# Side-chain substitutions in a minibinder against an immunity protein 45 domain

The target was an immunity protein 45 domain-containing protein from Gammaproteobacteria, possibly a single domain of it: MTTLLECSNEVFSRGTVFRVRGSYPYEEVVDFMVFETLDEDRRFGLMVTTGYKAGLPLVWLPGESNAECLGLSREWVLANWGKWIYPDCEISQVLVIEGYKPGSHVG

The starting design was a 92-residue minibinder: MKKKKPISLEELQELALKAFKEVSPDIYEQILDSFGEVSEKIYELTKDSGDPFSFIDYLLIYFSRNYDFEQPALLKKVFRKFYEAVEEYQNQ

The binder met the target through helices 3 and 4 and nearby loops. Helix 3 lay along target K53, L56, P57 and W60, while helix 4 ran from target K83 and W84, past L58, to the loop bearing Y24 and P25. Binder loops reached target R42 and Y52.

All structures and effects on binding described here came from computation rather than experiment. Each design was made from the best one so far, the current lead, and compared with it. Substitutions always refer to the binder.

## The target's Y24 loop and L58–W60 strand

The first design, E87K, reversed the charge of a helix 4 glutamate that hydrogen-bonded to target Y24. The result was a large predicted loss. The complex could not be modelled with confidence, so the lysine's contacts were unknown, although a positive charge may have been unwelcome here.

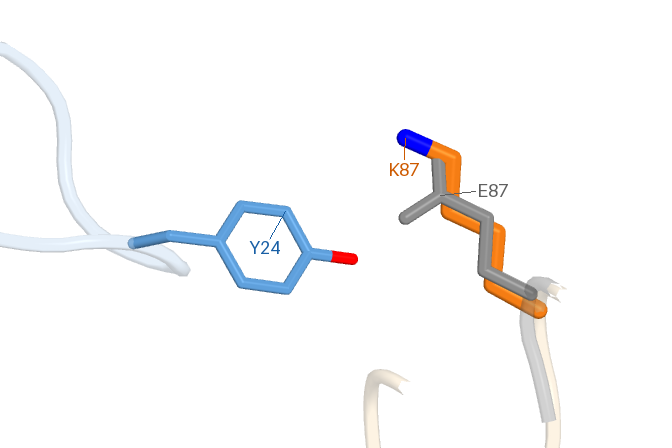
Binder E87K, with the old side chain in gray, the new one in orange and target Y24 in blue. The close-ups each come from a single predicted structure, whose polar contacts are dashed; only those that persist from model to model count as bonds in the text.

On helix 3, S64Y replaced a small serine that rested against target W60. Predicted binding was greatly reduced, and the starting design remained the current lead. Again no reliable placement emerged. One possibility is that there was too little room beside the tryptophan for another aromatic ring.

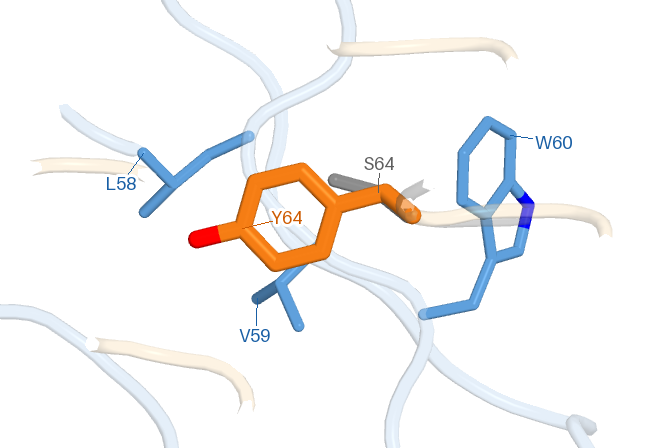
Binder S64Y beside target L58, V59 and W60.

K76R exchanged one basic residue for another on helix 4, where the lysine lay against target L58 and hydrogen-bonded to its backbone. This design was a far better predicted binder and became the current lead. Arginine kept those contacts and added hydrogen bonds to the backbone of target W84 and I85, while binder E87 settled against target Y24. The broad guanidinium group can donate hydrogen bonds in several directions, which probably let it bridge separate stretches of target backbone.

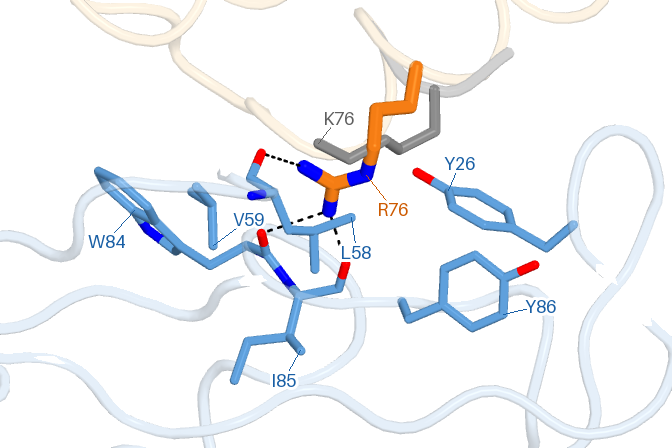
Binder K76R among target Y26, L58, V59, W84, I85 and Y86.

## The target tyrosines Y52 and Y24

D51W put tryptophan in place of a loop aspartate that hydrogen-bonded to target Y52. The substitution was predicted to be deleterious and was dropped. Tryptophan found no lasting contact with the target, and a new salt bridge between binder R65 and target D39 evidently did not compensate. A short hydrogen-bond acceptor seemed to suit the tyrosine better than a large ring did.

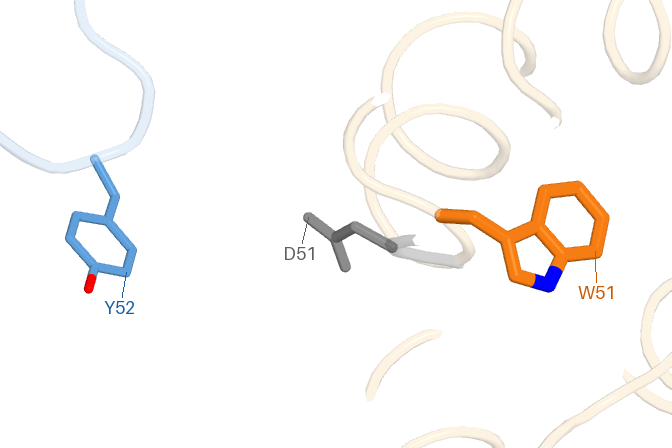
Binder D51W near target Y52.

E87K was then tried in the R76 background, where the glutamate both hydrogen-bonded to target Y24 and lay against it. The design was expected to be a weaker binder than the current lead. This time the contacts could be examined, and lysine only grazed the tyrosine. Its inability to accept a hydrogen bond and its positive charge may both have contributed.

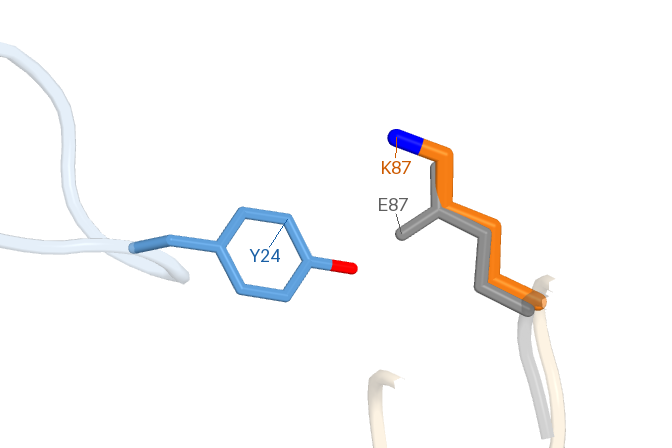
Binder E87K next to target Y24.

## The target's W60 patch and K83 helix

The next design combined I61V on helix 3 with Q71E in the loop before helix 4. The isoleucine had touched target L56, P57 and W60, and the glutamine had touched target K83. Predicted binding was improved, and both substitutions were carried forward. Valine retained target P57 and W60 but lost L56, glutamate stayed against target K83, and binder R80 gained contact with target P25. A negative charge near the lysine may have helped, but no salt bridge appeared, and the contributions of the two substitutions could not be separated.

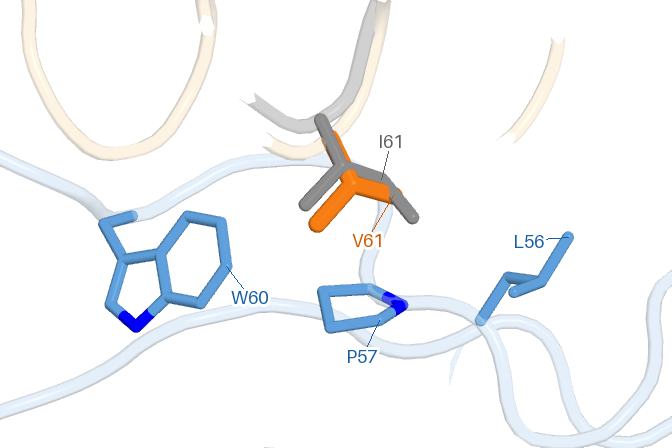
Binder I61V with target L56, P57 and W60.

A73V and R80H were introduced together on helix 4. The alanine had contacted target K83 and P87, with a backbone-to-backbone hydrogen bond to the former. The arginine had lain against target Y24 and P25 and formed a salt bridge with target D88. This pair gave a much poorer predicted binder and was discarded.

Valine kept the alanine's contacts and also reached target W84 and I85. Histidine stayed against target Y24 and P25 and bonded to the Y24 backbone, but the salt bridge was gone. Binder R76 also lost its hydrogen bond to target L58. The missing charge pair, crowding by the branched valine, or both could have been responsible.

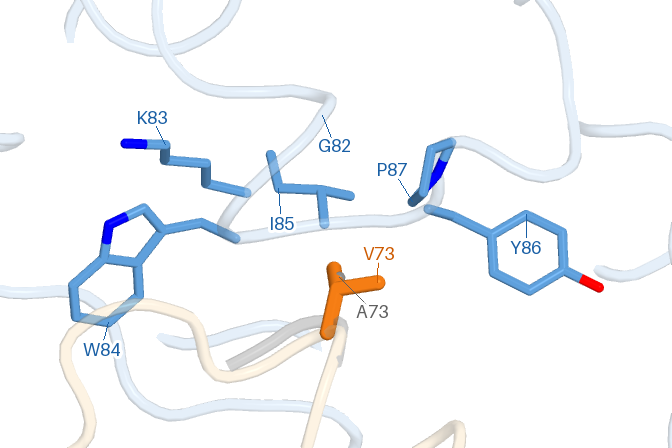
Binder A73V beside target residues G82 through P87.

## The binder's loops and the target's Y52–K53 segment

Two loop positions changed in the design carrying D51Y and F69D. The aspartate had hydrogen-bonded to target Y52, whereas the phenylalanine had only brushed target W84. A large predicted loss followed. Like tryptophan before it, tyrosine at binder position 51 made no stable target contact. Binder D69 remained marginal to the interface, and binder P72 gained contact with target V59. Losing the hydrogen bond probably contributed, but removing the phenylalanine might also have unsettled the binder's own structure.

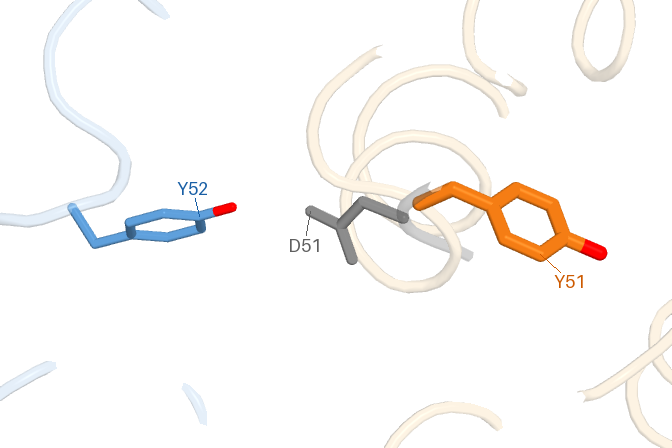
Binder D51Y near target Y52.

Y83I removed a helix 4 tyrosine that lay against target Y24 and P25 and hydrogen-bonded to target K53. Predicted binding was reduced, so the tyrosine stayed. Isoleucine preserved the nonpolar contacts but had no hydroxyl to offer the lysine. Binder D51 also lost its bond to target Y52, and binder R80 its contact with target P25, suggesting that the tyrosine's reach and polar tip helped seat this whole region.

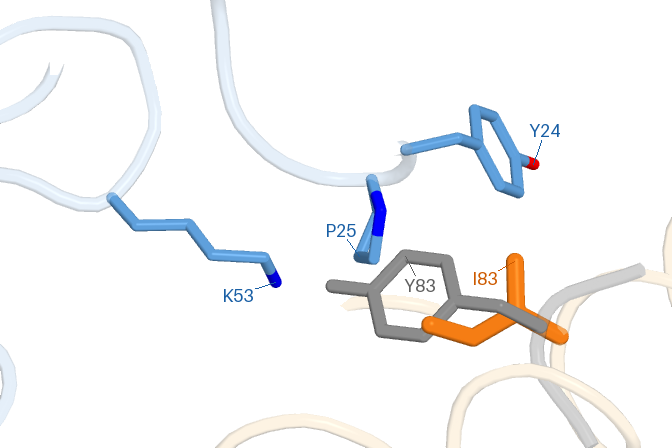
Binder Y83I with target Y24, P25 and K53.

E71D shortened the loop glutamate that rested on target K83 while preserving its charge. The design was a poorer predicted binder and was not kept. Aspartate scarcely reached the lysine. Binder E70 gained a backbone hydrogen bond to that residue and binder P72 came into contact with it, but binder S64 parted from target W60. Side-chain length therefore appeared to matter at binder position 71.

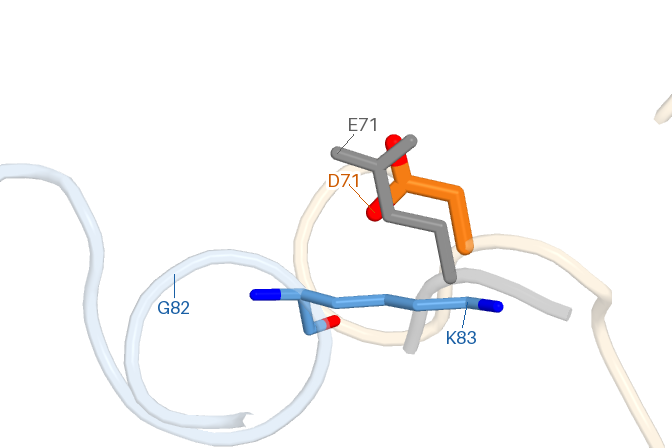
Binder E71D beside target G82 and K83.

F79D placed an acid on helix 4, replacing a phenylalanine that had no consistent contact with the target. The substitution was predicted to be beneficial, and this design became the current lead. Aspartate formed a salt bridge with target K53. Elsewhere, binder V61, A73 and R76 gained contact with target L56, W84 and Y86, respectively. The new charge pair was the likeliest cause, perhaps aided by a closer fit once the bulky ring was gone.

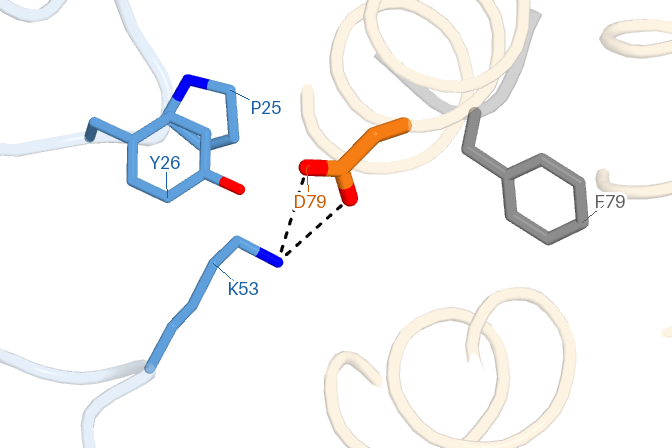
Binder F79D with target P25, Y26 and K53.

## The surfaces around target R42 and K83

D68N removed the charge from a loop aspartate that formed a salt bridge with target R42. Predicted binding was essentially unchanged, and the current lead was retained. Asparagine hydrogen-bonded to the same arginine, which suggested that a neutral polar partner was sufficient here.

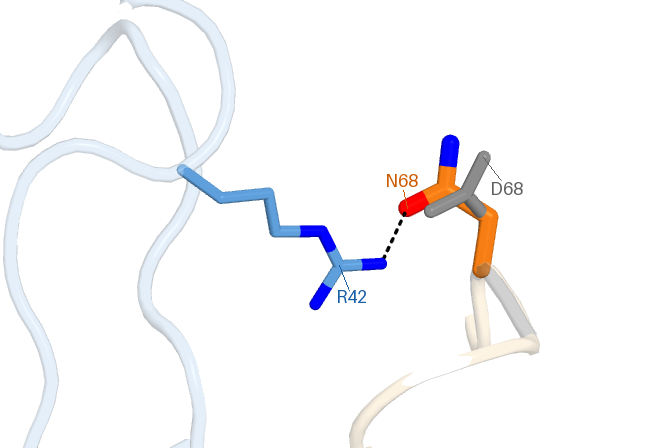
Binder D68N next to target R42.

A73E introduced a long, charged side chain where alanine had nestled against target K83, W84 and P87 and shared a backbone hydrogen bond with that lysine. This design was expected to be a weaker binder and was set aside. The backbone bond survived, but glutamate lost contact with target W84 and formed no salt bridge. Binder P72 gained contact with target K83 as binder E71 lost it, and binder S64 left target W60. The site probably accommodated a small residue more readily.

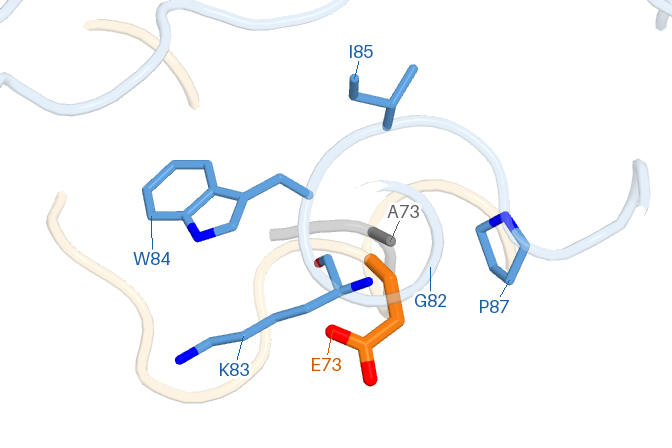
Binder A73E among target G82, K83, W84, I85 and P87.

R65H and E87M altered both contacting helices at once. The arginine on helix 3 had leaned on target W60, and the glutamate on helix 4 had touched and hydrogen-bonded to target Y24. Together they were predicted to be neutral, and neither was adopted. Histidine remained against target W60 and gained a backbone hydrogen bond to target R42, while methionine hardly met target Y24. Either the effects offset each other, or the bond to the tyrosine was dispensable and the earlier E87K losses owed more to positive charge.

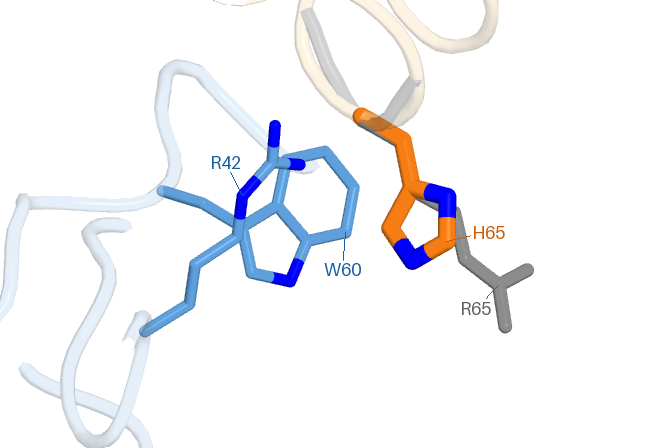
Binder R65H with target R42 and W60.

## Binder helices 3 and 4 and their connecting loop

I56V and E70D each trimmed a side chain by one carbon. The helix 3 isoleucine had no persistent target contact, and the loop glutamate only skimmed target K83. There was no appreciable predicted gain or loss, so the current lead stood. Both new residues remained peripheral, which probably explained the tolerance. Elsewhere, binder S64 exchanged its contact with target W60 for a hydrogen bond to the target L58 backbone, binder D79 reached target P25, and binder E87 no longer lay against target Y24.

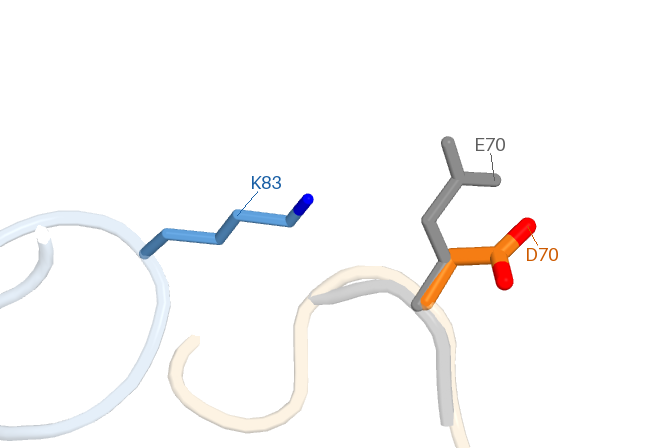
Binder E70D near target K83.

D79Y and Y83L changed neighboring turns of helix 4. The aspartate had formed a salt bridge with target K53, and the tyrosine had hydrogen-bonded to that lysine while touching it and target Y24, P25 and Y52. Predicted binding was sharply reduced. The new tyrosine lay against target P25, Y26 and K53, and leucine touched only target P25. Binder D51, V61 and E84 also lost their respective contacts with target Y52, L56 and Y24. Neither substitution could be blamed alone, but nonpolar contact apparently could not replace the polar partners of the lysine.

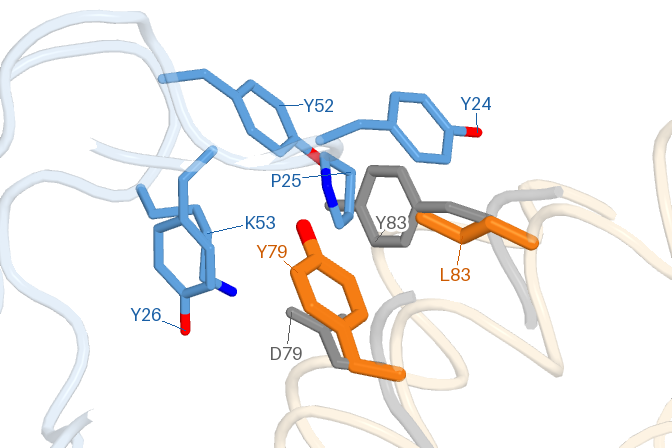
Binder Y83L and D79Y with target Y24, P25, Y26, Y52 and K53.

## The interface as a whole

The best design carried I61V, Q71E, K76R and F79D. It was a far better predicted binder than the starting design, and its interface was modelled with confidence.

Its sequence was: MKKKKPISLEELQELALKAFKEVSPDIYEQILDSFGEVSEKIYELTKDSGDPFSFIDYLLVYFSRNYDFEEPALLRKVDRKFYEAVEEYQNQ

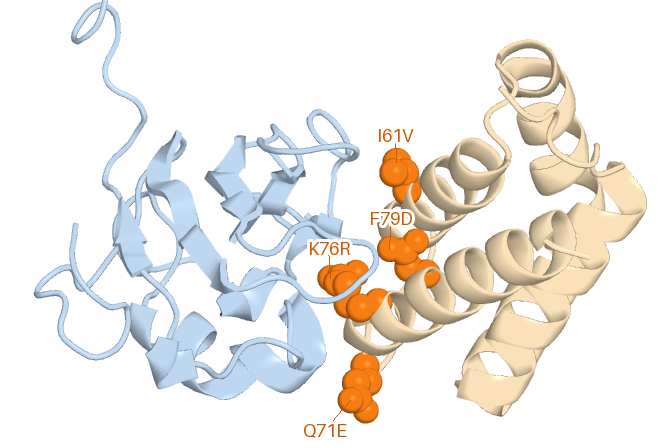
The final complex, with the target in pale blue, the binder in pale orange and side chains that differ from the start as orange spheres.

Against this target, the predictions favored well-placed polar groups around a nonpolar patch. The clearest preference was for arginine at binder position 76, bonding to the backbone of target L58, W84 and I85. Target K53 was best served by aspartate at binder position 79 and tyrosine at 83, alongside binder D57, which was never varied. The patch of target L56, P57 and W60 was covered by binder Y58, V61, S64 and R65.

The predictions also favored keeping aspartate at binder position 51, glutamate rather than aspartate at 71, and small residues at 64 and 73. Binder R80, paired with target D88, appeared worth retaining, although it was never changed alone. Binder position 68 accepted either aspartate or asparagine.

The changes to avoid were large aromatic residues at binder positions 51 and 64, lysine at 87, glutamate at 73, and substitutions that deprived target K53 of its polar partners.